# Nanobody designs against a putative Se/S carrier protein-like domain

The target is a putative Se/S carrier protein-like domain-containing protein from Clostridiaceae.

Target sequence: MEKKYIVTFKNTHDAIKAEERCKENSIKITVIPTPTYITLSCGISIRLENGAFEQFKGICENIDYKSIYQQESNEYHEIKL

Starting nanobody, with both chains numbered sequentially: DVQLVESGGGSVQAGGSLRLSCAASGKTSDILTMGWFRQAPGKEREGVAAGYSLLGSEYYADSVKGRFTVSLDNAENTVYLQMNSLKPEDTALYYCAAAEEYEYGTIEPSQFDYWGQGTQVTVSS

This is the structural model for those sequences.
Amino acid sequence: MEKKYIVTFKNTHDAIKAEERCKENSIKITVIPTPTYITLSCGISIRLENGAFEQFKGICENIDYKSIYQQESNEYHEIKL
Amino acid sequence: DVQLVESGGGSVQAGGSLRLSCAASGKTSDILTMGWFRQAPGKEREGVAAGYSLLGSEYYADSVKGRFTVSLDNAENTVYLQMNSLKPEDTALYYCAAAEEYEYGTIEPSQFDYWGQGTQVTVSS
Repeated sequence: MEKKYIVTFKNTHDAIKAEERCKENSIKITVIPTPTYITLSCGISIRLENGAFEQFKGICENIDYKSIYQQESNEYHEIKL
Repeated sequence: DVQLVESGGGSVQAGGSLRLSCAASGKTSDILTMGWFRQAPGKEREGVAAGYSLLGSEYYADSVKGRFTVSLDNAENTVYLQMNSLKPEDTALYYCAAAEEYEYGTIEPSQFDYWGQGTQVTVSS
């Protein structure tokens, strides 16, 4: 089953910076409203498919994100890098 | 459950200007982008311009860059398209569209969730 990853942020400023970094590195992202299951985060998140997520892991030390969730269908499981 | 209503279409001579507007109503809280598409007779619907509510950035098809300006009023859930220096090839049915997600660098019909009925723009020589 194909897996997707949701990257959340503490505020909009961090989300904007993360988007810029992904764009600079040709990482294909989809900007989405943060899923309602995920609380205490800014309302904007980034969704990444498997290939893009591998690319993201290569640059994530330069990105201020709050949490990463693995999405399988409508279920979300927090993961640590 | 999102309704889009376009207005501002009409007829104008080449070199003229028109301003389209599109108001969204209903469950609009998750809309992250609104944009404009157009379809001329016998052609596929094509993306014209889009505004991204969070980033304030804009995307334009090459054929309209420098002539069209999109703007998004998040408080009113309304997107505008200012069309200047109009050409006969701009003649088309213009559709407002909205989406809950967006991906940079593309404006394809499949990426939009909600659509208006369209407003006709006719540019005569």

All structures and binding effects described here were computed rather than measured.

## Design 1: D30M and E101V

With the starting nanobody as the reference, the affinity prediction for D30M and E101V was a decline. In CDR1, D30 had only grazed target P33. In CDR3, E101 had rested against target T30 and I32 and formed a salt bridge with R47, which valine cannot do. The complex could not be modelled reliably, and both edits were dropped.

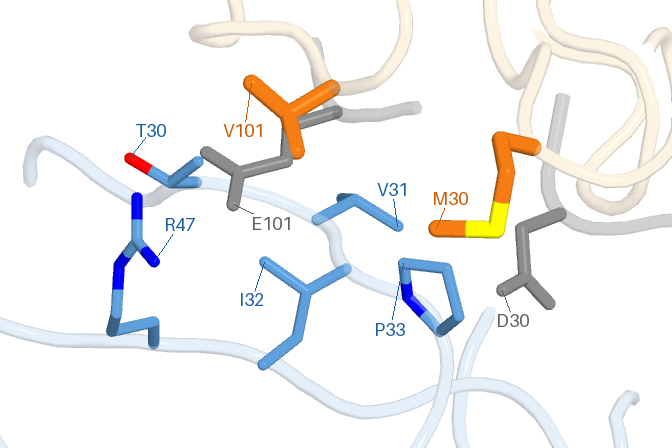
E101V and D30M near target T30, V31, I32, P33 and R47, with old side chains gray, new ones orange and target residues blue. Only one of the repeated predictions is pictured each time, with dashes for its possible hydrogen bonds; a bond that most other predictions lack is treated as absent in the text.

## Design 2: E103S and Y104R

With E103S and Y104R in CDR3, the binder was predicted to bind less avidly. E103 had formed a salt bridge with target K28, while Y104 had brushed target E19. Removing an acid and adding a base near that lysine may have been unfavorable, but the placement was uncertain. Neither edit was kept.

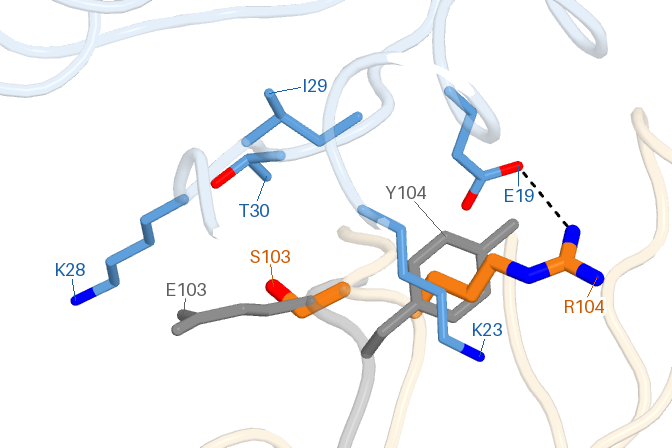
Y104R and E103S with target E19, K23, K28, I29 and T30.

## Design 3: L54A and Y102N

L54A and Y102N were expected to weaken binding. L54, in CDR2, had touched target I44, and Y102 had lain against target V31, sharing a backbone-to-backbone hydrogen bond. Both edits removed nonpolar surface, a plausible cost, though no dependable structure emerged. The reference stood.

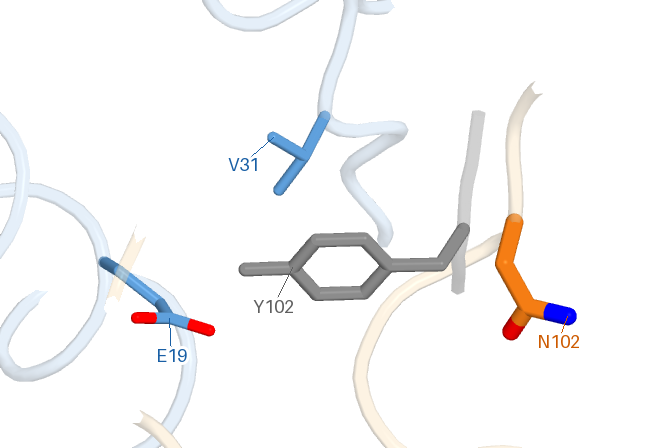
Y102N with target E19 and V31.

## Design 4: L54N and Y104K

Given L54N and Y104K, the model expected diminished binding. Asparagine put a polar amide where leucine had met target I44, and any attraction between the lysine and target E19 apparently failed to compensate. The binding geometry was unresolved, and both edits were discarded.

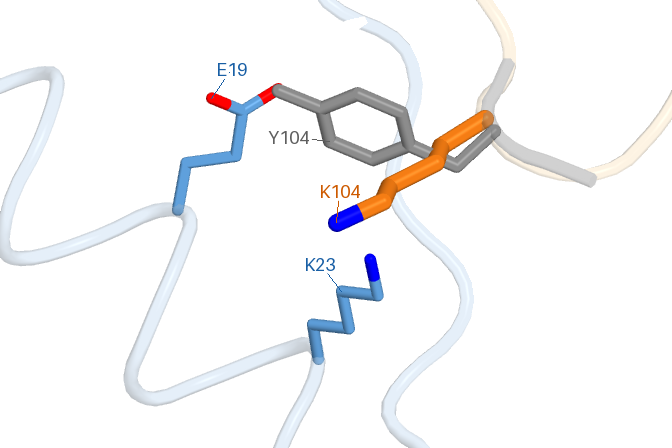
Y104K, laid onto the reference's pose, with target E19 and K23.

## Design 5: L55N

The affinity prediction for L55N was a large improvement over the reference. Like leucine, the CDR2 asparagine contacted target I16, but it also hydrogen-bonded to E19. Binder L54 gained contact with I16, and Y102 with E19. An amide probably suited this partly nonpolar, partly charged helix face better than leucine did. This design became the reference.

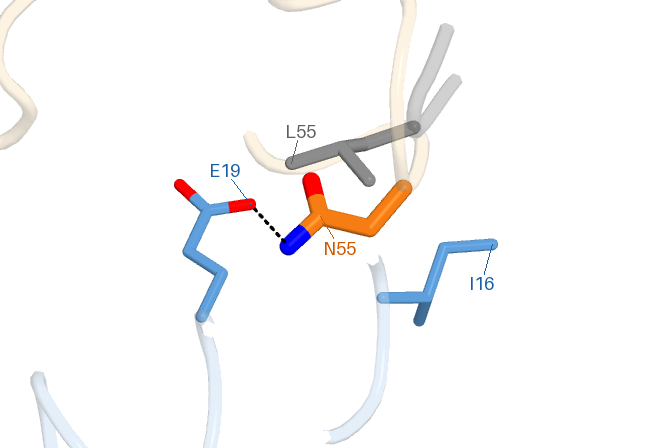
L55N with target I16 and E19.

## Design 6: N55A and E101I

With N55A and E101I, the binder was predicted to bind far less avidly. Alanine could not keep N55's hydrogen bond to target E19, nor isoleucine E101's salt bridge to target R47. Either loss could have mattered, and the nanobody could not be placed with confidence. Both edits were dropped.

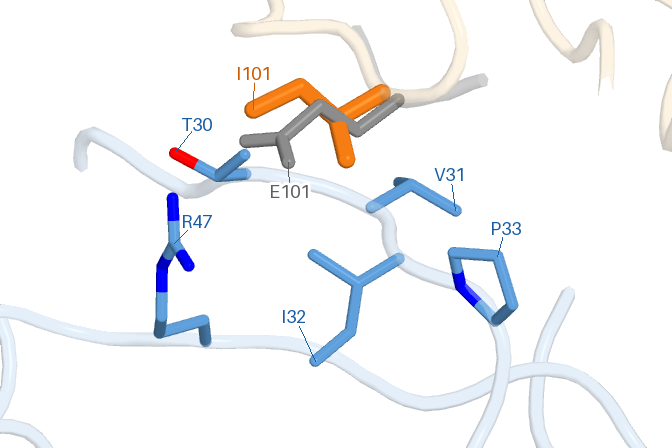
E101I with target T30, V31, I32, P33 and R47.

## Design 7: L54V

L54V was expected to weaken binding. Valine touched the same target residues as leucine, I16 and I44, so the contacts did not explain the decline. The shorter side chain may have fitted less snugly in this background. The reference kept leucine.

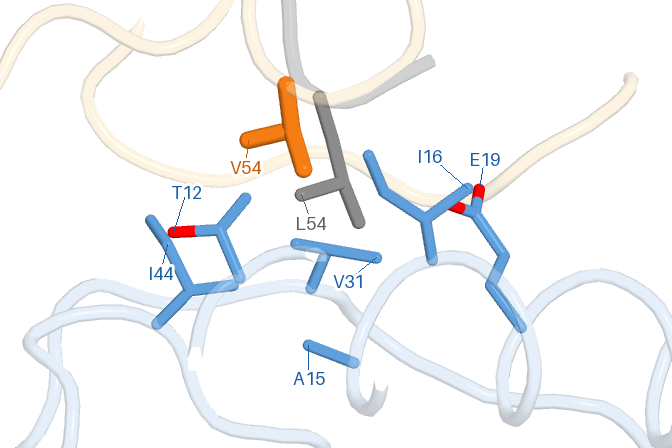
L54V with target T12, A15, I16, E19, V31 and I44.

## Design 8: N55L and E103N

Given N55L and E103N, the model expected greatly diminished binding and offered no reliable pose. Restoring leucine undid the earlier favorable edit and removed the amide that bonded to target E19. E103N also removed the charge that had paired with target K28, at an unknown cost. Neither edit was kept.

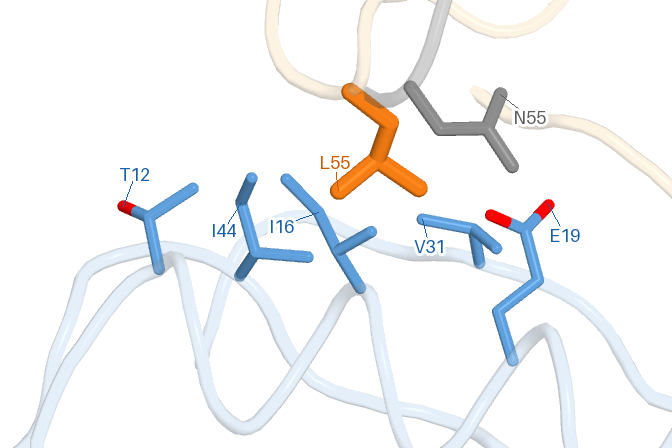
N55L with target T12, I16, E19, V31 and I44.

## Design 9: D30N and Q111R

The affinity prediction for D30N and Q111R was an improvement over the reference. N30 lay against target P33, as aspartate had. In CDR3, Q111 had made no lasting contact, whereas R111 sat near the similarly charged target K28, and binder E103 lost its salt bridge to that lysine. These contacts did not account for the gain. Both edits were carried into the new reference.

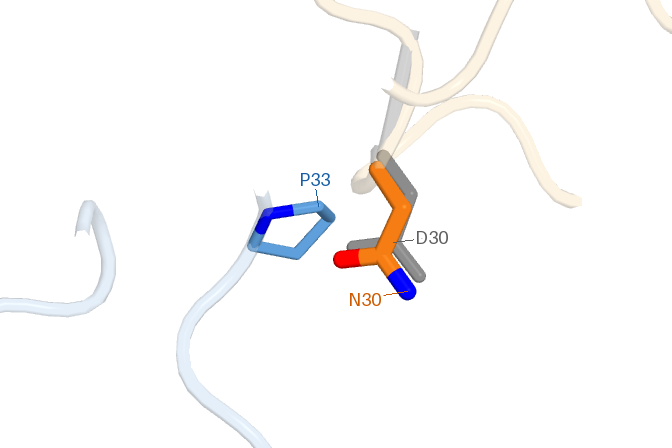
D30N with target P33.

## Design 10: S53T and L54V

With S53T and L54V, the binder was predicted to bind more avidly. CDR2 position 53 had no persistent target contact before or after, and V54 still met target I16 and I44. Neighboring Y52, however, now lay against target E19 and V31 and hydrogen-bonded to E19. Binder N55 and Y102 lost their hydrogen bonds to E19, and L32 lost contact with target I44.

Since L54V alone had scored worse on an earlier background, the gain may have depended on threonine or on the combination repositioning Y52. This design became the reference.

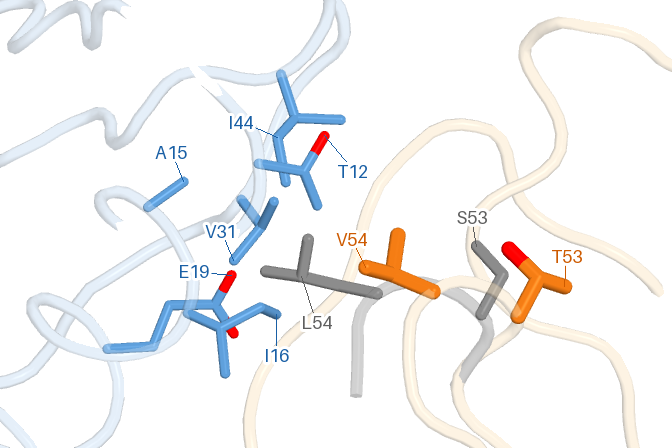
L54V and S53T with target T12, A15, I16, E19, V31 and I44.

## Design 11: D113A

D113A was expected to weaken binding greatly. Neither residue at this CDR3 position held a target contact. Yet binder Y52 let go of target E19 and V31, while N55 and Y102 bonded to E19 again. The aspartate may have supported the loop arrangement indirectly, and it was retained.

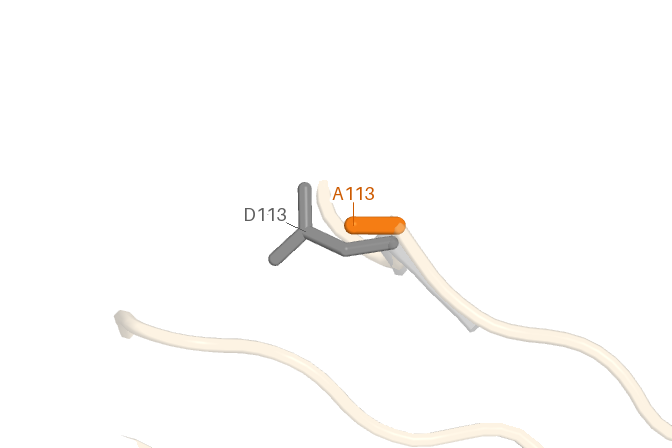
D113A, with no target residue close enough to draw.

## Design 12: S57T

Given S57T, the model expected greatly diminished binding. Neither serine nor threonine at this CDR2 position steadily touched the target, and the only change was a new contact between binder E103 and target K28. That left the decline unexplained. The reference kept serine.

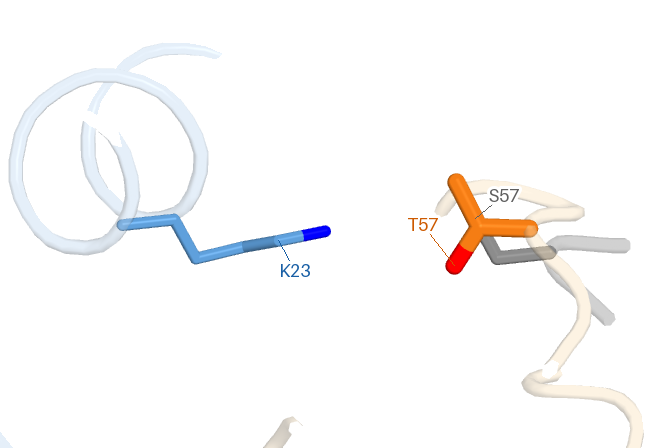
S57T with target K23.

## Design 13: S29D and N55I

The affinity prediction for S29D and N55I was a large decline from the reference. CDR1 position 29 stayed clear of the target. I55 kept the contact with target I16 and also pressed against E19, possibly crowding out binder Y52, which lost its hold on E19 and V31. Binder L32 regained target I44, and Y102 its bond to E19. Both edits were dropped.

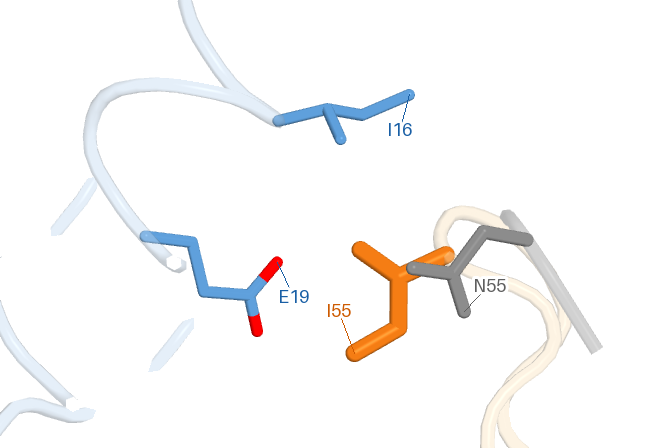
N55I with target I16 and E19.

## Design 14: E103D and R111L

With E103D and R111L, the binder was predicted to bind less avidly. D103 touched and hydrogen-bonded to target T30, as E103 did in the reference. L111 removed the positive charge near target K28 but made no contact, and binder Y52 lost target V31. Relieving the apparent repulsion thus brought no net benefit in this pairing. The reference stood.

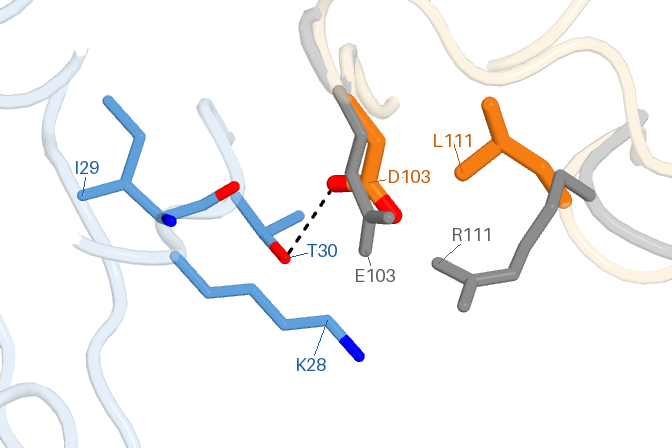
E103D and R111L with target K28, I29 and T30.

## Design 15: E101D and Y104R

E101D and Y104R were expected to weaken binding greatly. Aspartate kept the charge but may have been too short to span target T30 and I32 and reach R47. Arginine replaced a ring that by then rested on target K23. The resulting structure was too uncertain to interpret, and neither edit was kept.

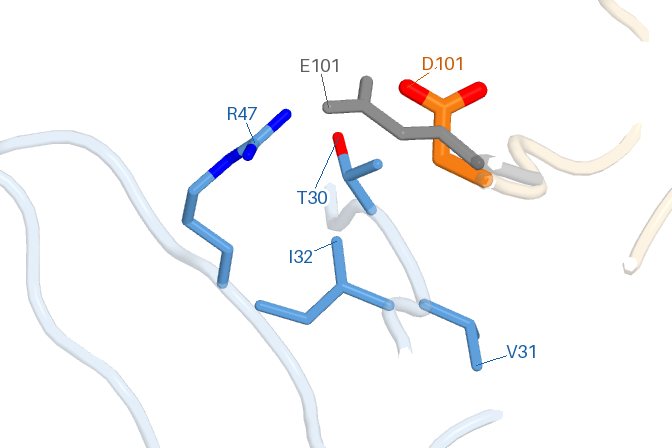
E101D with target T30, V31, I32 and R47.

## Design 16: Y104R

Given Y104R alone, the model expected greatly diminished binding. Where tyrosine had rested on target K23, arginine formed salt bridges with E19 and E20 and a backbone hydrogen bond with K23. Binder E103 gained contact with target K28, but Y52 lost E19 and V31. The new salt bridges may have come at Y52's expense. Tyrosine was retained.

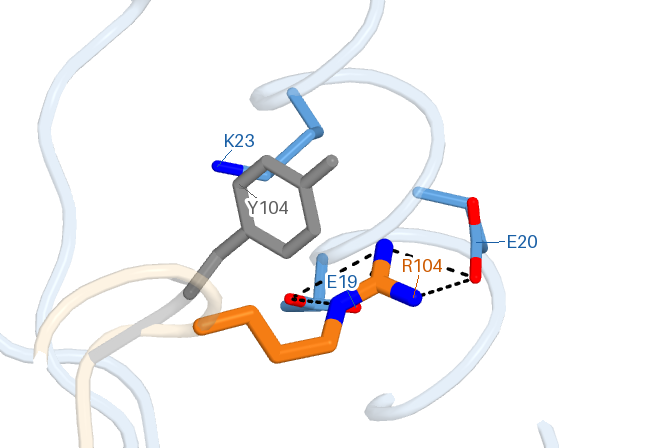
Y104R with target E19, E20 and K23.

## Design 17: N55S and Y102F

The affinity prediction for N55S and Y102F showed no real departure from the reference. Serine only skimmed target I16, which asparagine had contacted more fully. F102 preserved both the packing and the backbone hydrogen bond with target V31, suggesting that the hydroxyl was dispensable here. The reference was left unchanged.

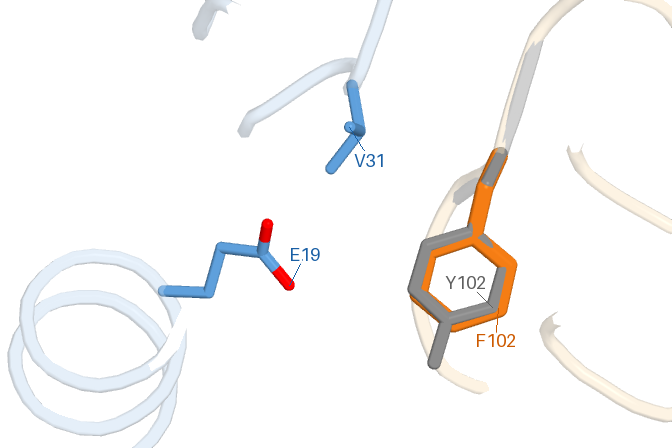
Y102F with target E19 and V31.

## Design 18: Y104F

With Y104F, the binder was predicted to bind far less avidly. The ring still rested on target K23, but binder Y52 again lost E19 and V31. N55 and Y102 bonded to E19 instead, and L32 regained target I44. The hydroxyl may have helped sustain Y52's arrangement, though how was unclear. The edit was dropped.

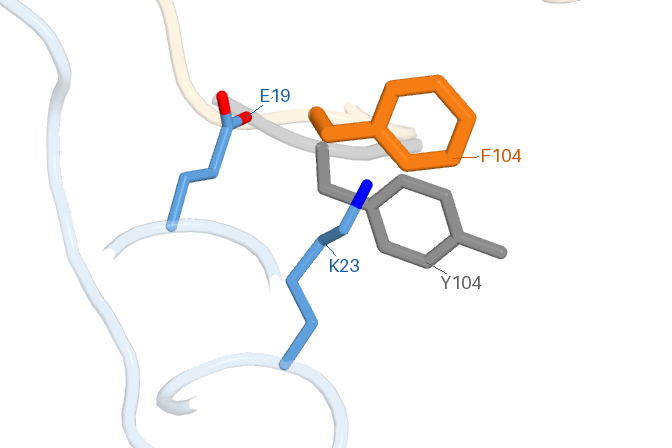
Y104F with target E19 and K23.

## The resulting nanobody

Design 10 was the best overall, carrying D30N, S53T, L54V, L55N and Q111R. Its interface was modelled with confidence, and its predicted binding was far better than at the start.

Final sequence: DVQLVESGGGSVQAGGSLRLSCAASGKTSNILTMGWFRQAPGKEREGVAAGYTVNGSEYYADSVKGRFTVSLDNAENTVYLQMNSLKPEDTALYYCAAAEEYEYGTIEPSRFDYWGQGTQVTVSS

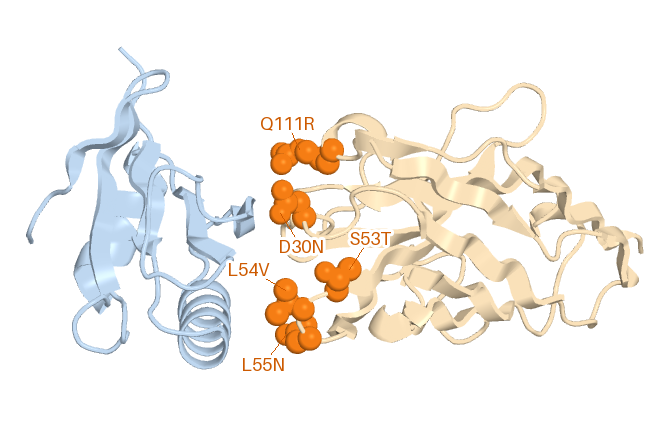
The final complex, with the target pale blue, the binder pale orange and side chains that differ from the start as orange spheres.

## What the predictions favored

Along the target's strands, the predictions favored nonpolar packing with polar anchors. Binder L32 covered target V31, I32 and P33, with N30 also on P33. E101 reached target R47, and E103 bonded to target T30. Position 102 took either tyrosine or phenylalanine against target V31. Every design replacing E101 fared worse, although each carried a second edit.

On the helical side, the predictions favored Y52 against target I16, E19 and V31, a nonpolar residue at binder 54 between target I16 and I44, and a small polar residue at 55, with asparagine best supported. Y104 against target K23 needed to stay tyrosine, as even phenylalanine fared much worse.

The predictions argued against large nonpolar residues at 55, basic residues at 104, and treating S57 or D113 as free to change. Extra salt bridges did not guarantee a gain, and several large predicted declines coincided with Y52 losing its hold on target E19 and V31.